Shaping an antibody interface against a PemK-like protein

This site on a PemK-like protein posed a mixed chemical problem. Charged side chains, hydrophobic groups and exposed backbone lay close together, so a binder had to cover nonpolar surface while replacing the hydrogen bonds that polar groups made with water. All structures and binding effects described here were computed, not measured.

Target sequence: MNSMTLMRRFILRDNSSLVGTIKSSRMPYYDVSTSSIKFKARPVLILKAENESGFSDFTVLPISSISKKKNIDPKFDVEVPKNMYPLLQLTKDECYIRCGKFMTIHQNDLGIPEISNLKDSYPDLWEHIISLAKEYISDVK

Starting antibody Fv: VH: QVQLQESGPGLVKPSQTLSLTCSFSGFSLSEGGEGIGWIRQPSGKGLEWLAHIWGSDSKDYNPSLKSRLTISKDTSKNQVSLKITSVTAADTAVYFCARLQGGIDYFDSWGQGTLVTVSS VL: DIQMTQSTSSLSASVGDRVTITCRASQSVHHRLNWYQQKPGKAVKLLIYWADILASGVPSRFSGSGSGTDYTLTISSLQQEDFATYFCQQNQGLPWTFGQGTKLEIK

Computed backbone of the complex, before any changes:
């Protein structure tokens, strides 16, 4: 008997049920000090699944603590302070959902368990994020 | 500063229930971004994952020990307990508790371990 | 169950050596592989998670690599404090399982 019990929370779900959830992601970055590609874990908000079931790519928004205040986009970076949004279960106190920084991530670079469900816990925030993400795309020229 | 400490009986007779407690500080299990896991190591052997519990009270058990294990938490005391029923000599090991980081599921802080010997 | 095999149980090396420890999974674990260091009488220490992400506070001489079923831990220049037993662990599927360990000894 294989690891069917562990996979149960992911095998029987269709990919659309992941929309609105926050998961960890394995993201590359360029490390200047070693002149090499390295990886870090970063939370992402899932906006869209490319396939309804099976292996899929996902459209996501990164969630980041932005260390330099000048790098914050006042319109498209939505602040989610830990004390205001505890059900997001983010580890850092000052995080932003970056609604203009769309990314595509393969399922294998996402954590298997979800961190939280933003859409269910904070439906007004979800609608706000979706509205901003759509507005950002409409401004592309 | 994250700290974890195991406590247990030291010596347990065969067929009895082994009770272990993990006392921790420097983080909380109130919401469920973190968890506590139990791992054991028989003398001169490798590590075996036993169970874990999340702050949400979600739990998973190693199926090889399935009905013998019970994990529970007392959030107000910052403690997690593990019980193993019907112990045999095969349960003689050093028992560790460790903080489990959710989303990626790794053990980033471990206790020192406590030896439990099952002997008549 | 996913079985983890560290084919080398014991390895002798000298300070300054480059050391590579290997770990093979019985099926693909998609980078969901962690490395731990164990010294007698000490708490186990996380070194690497998600195959190649260095844990906080771990010296940069440690690195991880690999994909699919084959993973490695590399110590680029061995230090006196690195003599220990090293375990890989998969978290692709429950039960989470560990390799048998590779003991790194002074030559």
């Amino acid at each position: 008997m294989n690891s069917m019990t562990l996979m149960r929370r992911f095998i029987l779900r269709d990919n659309s049920s992941l929309v609105g959830t926050i998961k960890s992601s394995r993201m590359p970055y360029y490390d200047v000090s070693t002149s090499s590609i390295k990886f870090k874990a970063r939370p992402v908000l899932i906006l869209k699944a490319e396939n309804e079931s099976g292996f899929s790519d996902f459209t996501v928004l990164p969630i980041s603590s932005i260390s330099k205040k000048k790098n914050i986009d006042p319109k498209f970076d939505v602040e989610v302070p830990k004390n205001m949004y505890p059900l997001l279960q983010l580890t850092k106190d000052e995080c932003y959902i970056r609604c203009g920084k769309f990314m595509t991530i393969h399922q294998n670079d996402l954590g298997i368990p979800e961190i939280s469900n933003l859409k269910d816990s904070y439906p007004d925030l979800w609608e706000h994020i979706i509205s901003l993400a759509k507005e950002y795309i409409s401004d592309v020229k | 500063q994250v700290q974890l400490q195991e406590s247990g009986p030291g010596l347990v007779k065969p067929s009895q229930t082994l009770s272990l407690t993990c006392s921790f500080s420097g983080f909380s299990l109130s919401e469920g971004g973190e968890g506590i896991g139990w791992i054991r190591q028989p003398s001169g052997k490798g590590l075996e994952w036993l169970a874990h519990i999340w702050g949400s009270d979600s739990k998973d058990y190693n199926p090889s020990l399935k009905s013998r294990l019970t994990i529970s938490k007392d959030t107000s005391k910052n403690q997690v307990s593990l019980k193993i029923t019907s112990v045999t000599a095969a349960d003689t090991a050093v028992y560790f508790c460790a903080r489990l980081q959710g989303g990626i599921d790794y053990f980033d802080s471990w206790g020192q371990g406590t030896l439990v010997t099952v002997s008549s | 169950d996913i079985q983890m095999t560290q084919s080398t149980s014991s390895l002798s090396a000298s300070v300054g050596d480059r050391v590579t420890i290997t770990c093979r999974a019985s099926q693909s674990v998609h980078h969901r592989l962690n490395w731990y260091q164990q010294k007698p009488g000490k708490a186990v220490k996380l070194l690497i998670y998600w195959a190649d992400i260095l844990a906080s506070g771990v010296p940069s001489r440690f690195s991880g690599s690999g994909s699919g079923t084959d993973y490695t831990l590399t110590i680029s220049s061995l230090q006196q404090e690195d003599f220990a037993t090293y375990f890989c662990q998969q978290n692709q599927g429950l039960p989470w399982t560990f390799g048998q360990g590779t003991k790194l000894e002074i030559k």

Numbering is sequential along each chain, and residues not assigned to the heavy or light chain belong to the target. At the start, light-chain Trp50 lay across Ser24 to Arg26 and Asp109 to Gly111, with light-chain Ile53 against Phe39 to Ala41. The heavy chain reached Ser24, Gln89 and Pro113. Each round was compared with the parent sequence, the best design up to that point.

Round 1 combined heavy-chain Gly32Lys and Ser58Asp with light-chain Asp52Ser, and predicted affinity decreased sharply. In CDR-L2, light-chain Asp52 had formed a salt bridge with Arg26 and rested against Phe39, while the two heavy-chain positions had made little or no contact. Serine removed that charge, but the variant could not be placed reliably, leaving the cause open. The parent sequence was kept.

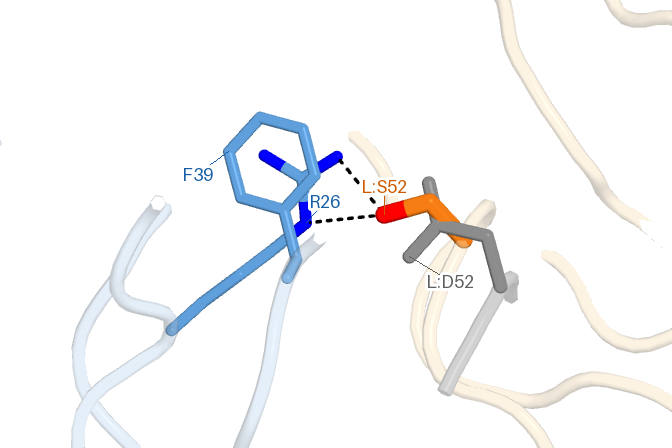
Light-chain Asp52Ser beside target Arg26 and Phe39, with the old side chain gray, the new one orange and target residues blue. In every panel, a dashed line is a polar contact in that particular model; some don't hold up in repeat predictions, and the text doesn't count them.

In round 2, heavy-chain Ser58Asp, Ile104Asp and Asp108Asn were together predicted to be advantageous and were carried forward. At CDR-H3 position 104, isoleucine had leaned on Ser24, whereas aspartate hydrogen-bonded to it, plausibly a better match for a small polar residue. The other two positions had no lasting contact before or after. Heavy-chain Trp54 also gained contact with Pro113, and no single replacement could be credited.

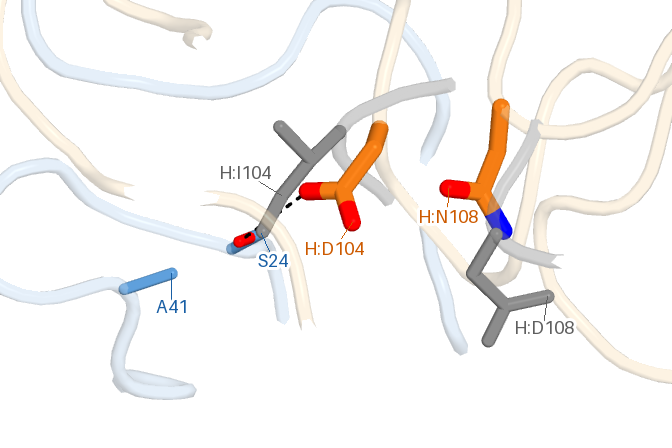
Heavy-chain Ile104Asp and Asp108Asn with target Ser24 and Ala41.

Round 3 paired heavy-chain Gly33His with light-chain Trp50Asn, a combination predicted to be damaging and discarded. The tryptophan's broad ring had covered both a strand and a loop. Asparagine hydrogen-bonded to Arg26 and the Phe39 backbone in a shifted pose, but probably could not make up for that coverage. The histidine, like the glycine, only grazed the target.

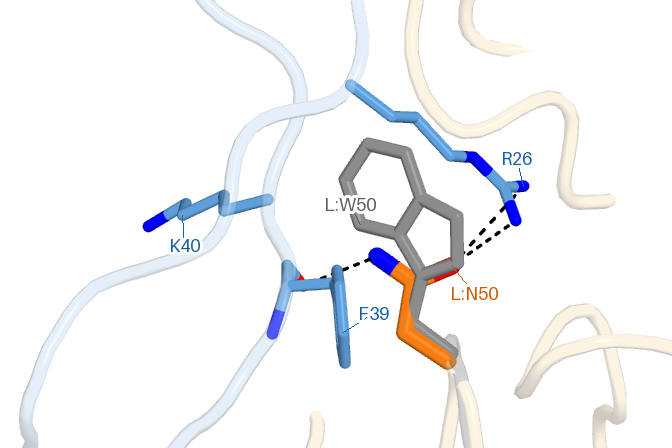
Light-chain Trp50Asn with target Arg26, Phe39 and Lys40, the old binder overlaid on the new pose.

Round 4 introduced heavy-chain Gly33Glu and Asp105Pro with light-chain Arg32Thr and Asp52Glu. Predicted affinity decreased greatly, and the parent sequence stood. Heavy-chain Asp105 had hydrogen-bonded to the Ile112 backbone, and light-chain Arg32 to that of Asn108 and Leu110. Proline's lack of a polar side chain and threonine's short reach may have mattered, but no dependable complex emerged.

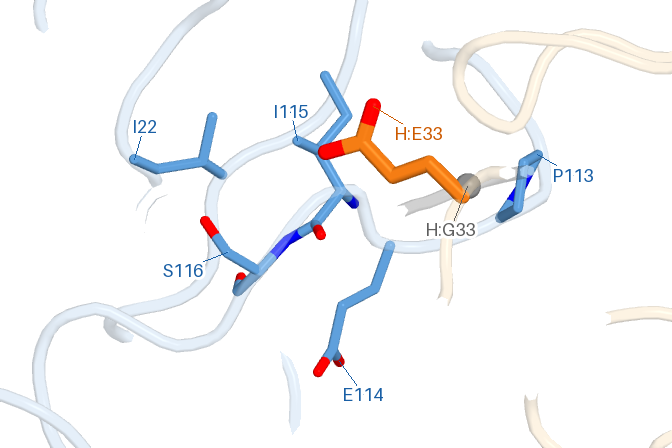
Heavy-chain Gly33Glu overlaid on the earlier pose near target Pro113, Glu114 and Ile115.

Heavy-chain Gly32Val and Gly103Met, with light-chain Gln27Leu and His31Trp, made up round 5 and were predicted to be strongly damaging. The first glycine had bonded to Gln89 through its backbone, the second had lain near Ser24 and Pro113, and the histidine had met Arg26. The glutamine had no regular partner. Crowding was possible, although the variant's position was too uncertain to tell. None was kept.

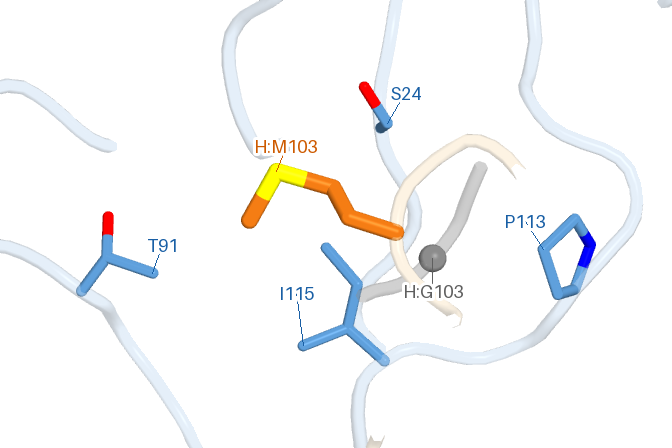
Heavy-chain Gly103Met among target Ser24, Thr91, Pro113 and Ile115.

With heavy-chain Asp105Ile and light-chain His31Tyr, Ile53Trp and Gln92His in round 6, predicted affinity decreased steeply, and the set was dropped. The aspartate and glutamine had hydrogen-bonded to Ile112 and Asn108, respectively. The new tyrosine and tryptophan enlarged side chains that had already rested on Arg26, Phe39 and Lys40. Without a trustworthy pose, lost bonds could not be distinguished from excess bulk.

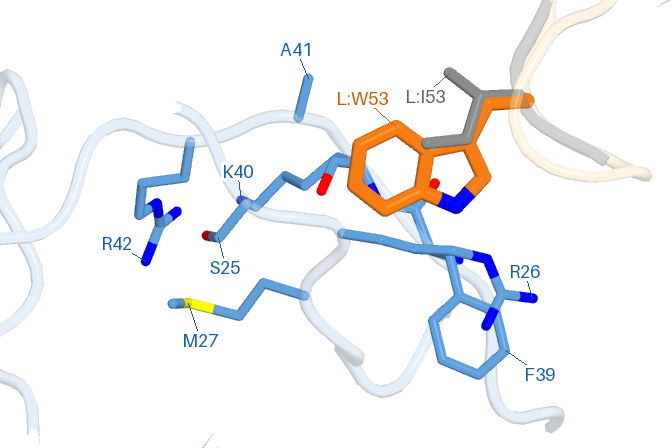
Light-chain Ile53Trp overlaid on the earlier pose near target Arg26, Phe39, Lys40 and Ala41.

Round 7 brought heavy-chain Gly32Leu with light-chain Tyr49Val and Asp52Tyr, which were predicted to be highly damaging and were set aside. The original residues had supplied, in order, a backbone bond to Gln89, a framework contact with Ala41 and the salt bridge to Arg26. No convincing arrangement was found for their replacements.

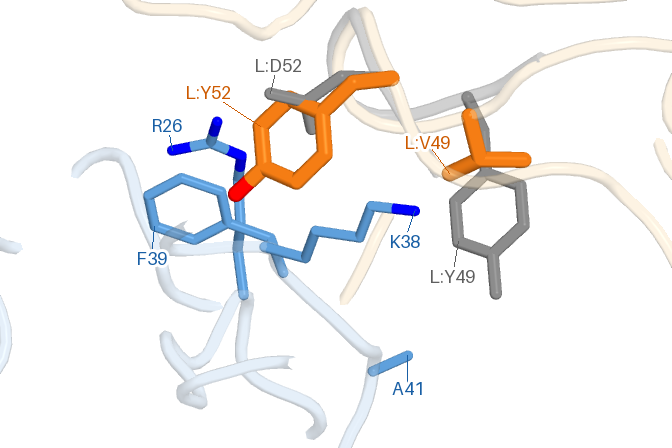
Light-chain Asp52Tyr and Tyr49Val overlaid on the earlier pose with target Arg26, Lys38, Phe39 and Ala41.

Round 8 combined heavy-chain Gly35Arg with light-chain Asp52Ser, and predicted affinity increased. Both entered the parent sequence. Serine gave up the Arg26 salt bridge and only brushed Phe39, while the CDR-H1 arginine just reached Pro113 from a previously unengaged position. The pose shifted, letting light-chain His30 bond to Asn108 and light-chain Arg32 rest against Ile112. The gain may have come from this repositioning. The salt bridge was dispensable here, a warning against blaming the same serine for round 1.

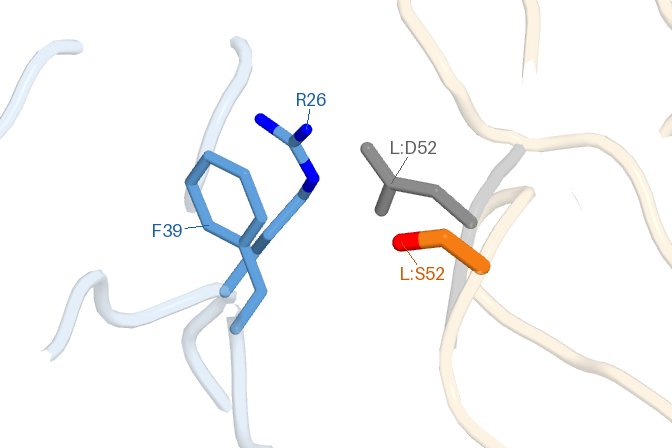
Light-chain Asp52Ser with target Arg26 and Phe39.

In round 9, heavy-chain Ser30Thr, Glu31Leu and Gly32Lys with light-chain Leu94Pro were predicted to be advantageous, and all were retained. The CDR-L3 leucine had lacked a steady partner, but proline settled against Leu6, Phe10 and Ile11. Its compact, rigid ring may have suited this hydrophobic helical surface. In CDR-H1, the new leucine met Gln89 more fully than glutamate had, lysine only skimmed it, and threonine stayed unengaged. Heavy-chain Asp60 and Pro63 also gained contacts with the helix.

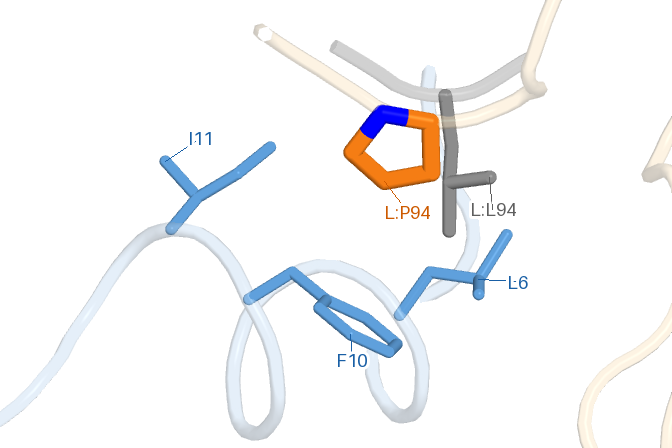
Light-chain Leu94Pro beside target Leu6, Phe10 and Ile11.

Round 10 tried heavy-chain Asp105Pro with light-chain His31Ser and Gln92Asp. A large decrease in predicted affinity left the parent sequence in place. Proline lost the aspartate's contacts with Phe10 and Pro113, and serine kept only a faint contact with Arg26, where histidine had both packed and hydrogen-bonded. Light-chain position 92 remained marginal. Neighbouring CDR-H3 bonds to Ser24 also disappeared, suggesting a disturbed loop.

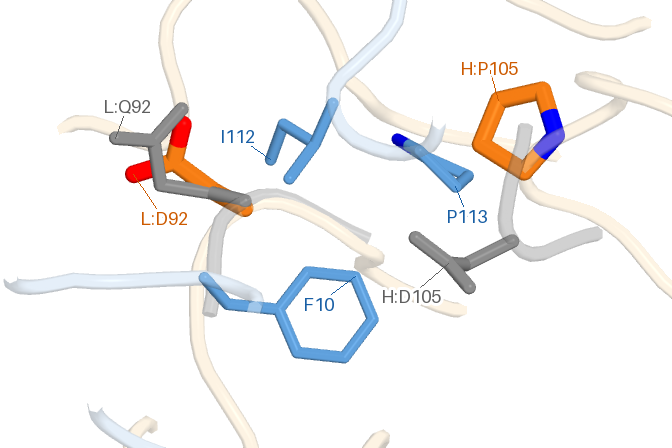
Heavy-chain Asp105Pro and light-chain Gln92Asp with target Phe10, Ile112 and Pro113.

Heavy-chain Lys32Arg and Tyr61Arg joined light-chain Arg32Ser in round 11, a set predicted to be severely damaging and not adopted. The heavy-chain residues had made only glancing contacts, but light-chain Arg32 had bonded to the backbone of Gln107, Asn108 and Leu110. Serine was probably too short to span that loop, though no reliable pose confirmed this.

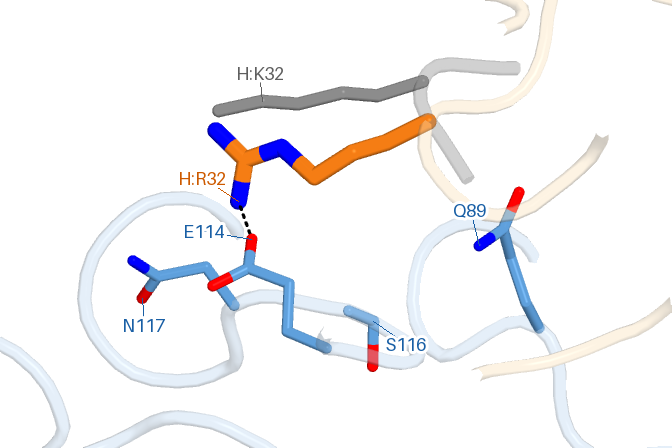
Heavy-chain Lys32Arg near target Gln89, Glu114, Ser116 and Asn117.

Round 12 made heavy-chain Gly103Ile and light-chain His30Ser, His31Ser and Pro95His, and predicted affinity decreased greatly. Isoleucine exchanged the glycine's backbone bond to Ser24 for contact with Thr91 and Ile115. The first serine lost the bond to Asn108, the second lost packing against Arg26, and the new histidine found no partner. As the antibody moved, heavy-chain Asp58 lost the salt bridge it had by then formed with Arg9. The parent sequence remained.

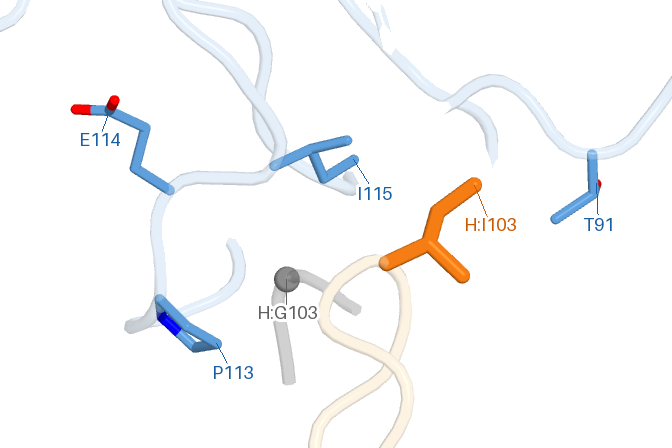
Heavy-chain Gly103Ile with target Thr91, Pro113, Glu114 and Ile115.

In round 13, heavy-chain Arg35Tyr and Gly103Tyr with light-chain Asn91Pro were predicted to be damaging and were dropped. Heavy-chain Tyr103 bonded to the backbone of Gln89 and Thr91 instead of to Ser24, while the other two positions made little or no contact. Again the pose moved and contacts with Arg9 were lost, which apparently outweighed the new bonds.

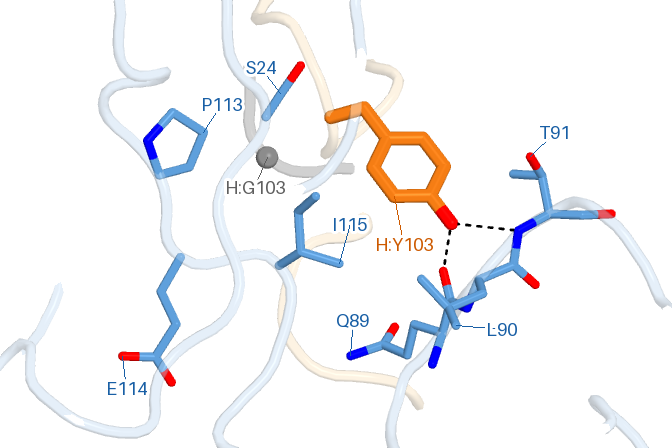
Heavy-chain Gly103Tyr among target Ser24, Gln89, Thr91 and Ile115.

Round 14 paired heavy-chain Asp60Ala with light-chain Trp50Tyr. Predicted affinity decreased sharply, so neither was kept. In CDR-H2, alanine lost the aspartate's salt bridge to Arg9 and its contact with Leu6. Tyrosine bonded to Ser24 and Arg26 but no longer covered Asp109 and Leu110. Heavy-chain Trp54 and Asp58 also left Arg9 in the shifted pose, suggesting that these helix contacts depended on one another.

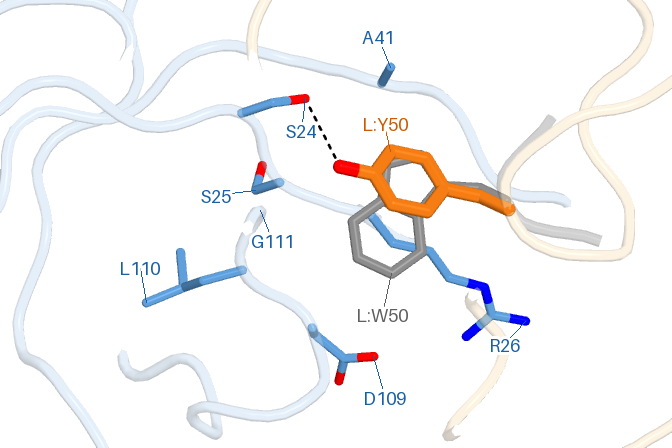
Light-chain Trp50Tyr with target Ser24, Arg26, Ala41, Asp109 and Leu110.

Heavy-chain Asp104Thr and light-chain His31Trp, Trp50Ser and Pro94Ile, in round 15, were predicted to be strongly damaging and were discarded. Threonine lost the bond to Ser24, and the new tryptophan lay against Arg26 without histidine's hydrogen bond. Serine scarcely reached Arg26, and isoleucine gave up proline's contacts with Leu6, Phe10 and Ile11. Several parts of the interface thus seemed to loosen together.

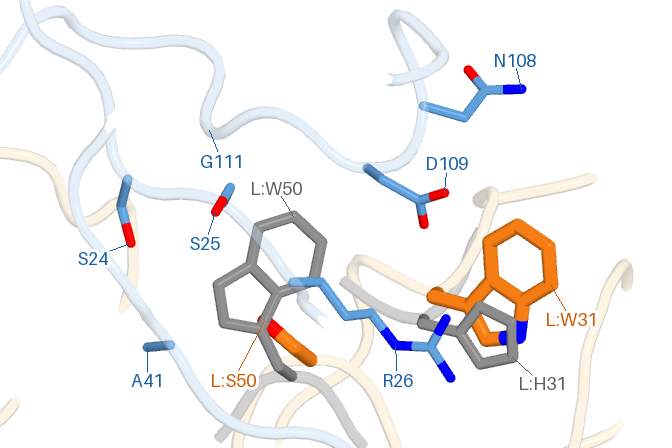
Light-chain Trp50Ser and His31Trp near target Ser24, Arg26, Asn108 and Asp109.

Round 16 combined heavy-chain Lys32His, Glu34Gln and Gly102Tyr with light-chain Tyr49Val, and predicted affinity decreased. The CDR-H1 positions stayed peripheral. Where glycine had only brushed Ile115, tyrosine rested on it and bonded to Gln89. However, valine lost the Ala41 contact and the heavy chain lost contacts with Arg9 and Leu6, perhaps another poor exchange. The parent sequence was unchanged.

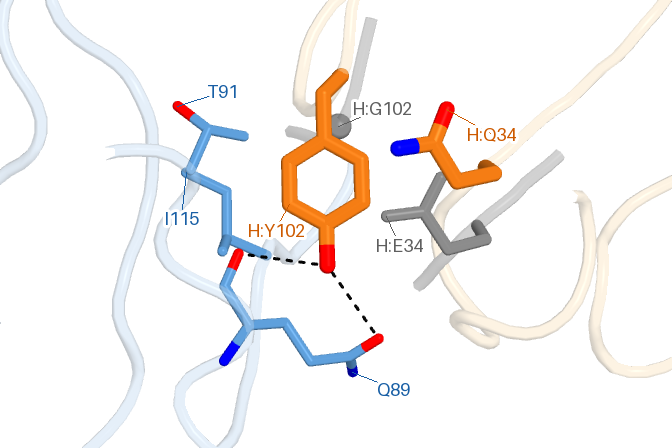
Heavy-chain Gly102Tyr and Glu34Gln with target Gln89, Thr91 and Ile115.

Light-chain Arg32Lys and Pro94Leu in round 17 were predicted to be damaging and were not retained. Lysine kept the charge and the bond to the Asn108 backbone but lost those to Gln107 and Leu110, consistent with a need for arginine's broad, hydrogen-donating guanidinium group. Leucine only grazed Thr5 in a shifted pose, abandoning proline's hydrophobic contacts. Either replacement could have been responsible.

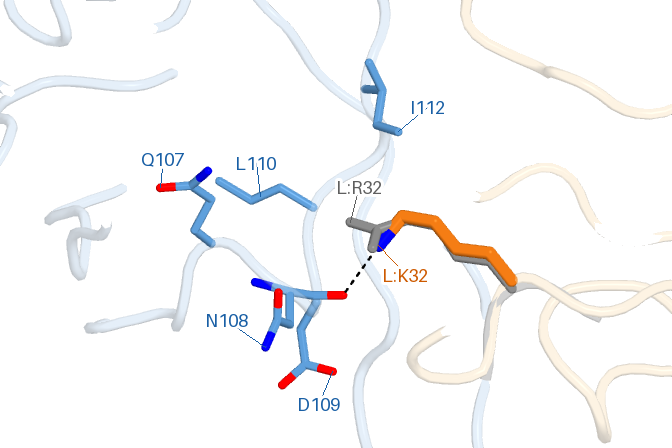
Light-chain Arg32Lys beside target Gln107, Asn108, Leu110 and Ile112.

The best design overall came from round 9, with predicted binding far better than at the start. It carried heavy-chain Ser30Thr, Glu31Leu, Gly32Lys, Gly35Arg, Ser58Asp, Ile104Asp and Asp108Asn, plus light-chain Asp52Ser and Leu94Pro, and its interface was modelled with confidence.

Final sequence: VH: QVQLQESGPGLVKPSQTLSLTCSFSGFSLTLKGERIGWIRQPSGKGLEWLAHIWGSDDKDYNPSLKSRLTISKDTSKNQVSLKITSVTAADTAVYFCARLQGGDDYFNSWGQGTLVTVSS VL: DIQMTQSTSSLSASVGDRVTITCRASQSVHHRLNWYQQKPGKAVKLLIYWASILASGVPSRFSGSGSGTDYTLTISSLQQEDFATYFCQQNQGPPWTFGQGTKLEIK

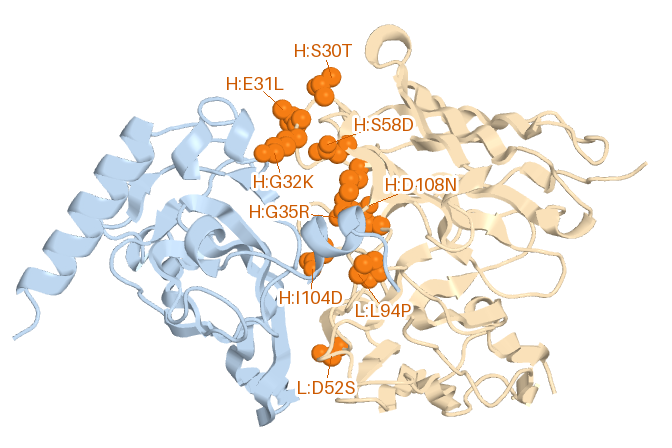
The final complex, with the target pale blue, the binder pale orange and side chains that differ from the start as orange spheres.

Because replacements always came in groups, preferences at single positions remained inferences. At the target's helix, the predictions favored acidic heavy-chain Asp58 and Asp60 beside Arg9, with compact light-chain Pro94 and aromatic heavy-chain Trp54 and light-chain Trp96 around Phe10. In CDR-H3, they favored glycine at 103 and aspartate at 104 for bonding to Ser24, and aspartate at 105 against Phe10 and Pro113. On the light chain, they favored histidines at 30 and 31 for Asn108 and Arg26, arginine at 32 for the exposed loop backbone, and tyrosine, tryptophan and isoleucine at 49, 50 and 53 to cover the strands and adjoining loop. They disfavored combinations that shrank light-chain Arg32 or Trp50, put proline at heavy-chain 105, or added bulk at heavy-chain 102 or 103, where new contacts came with losses at the helix.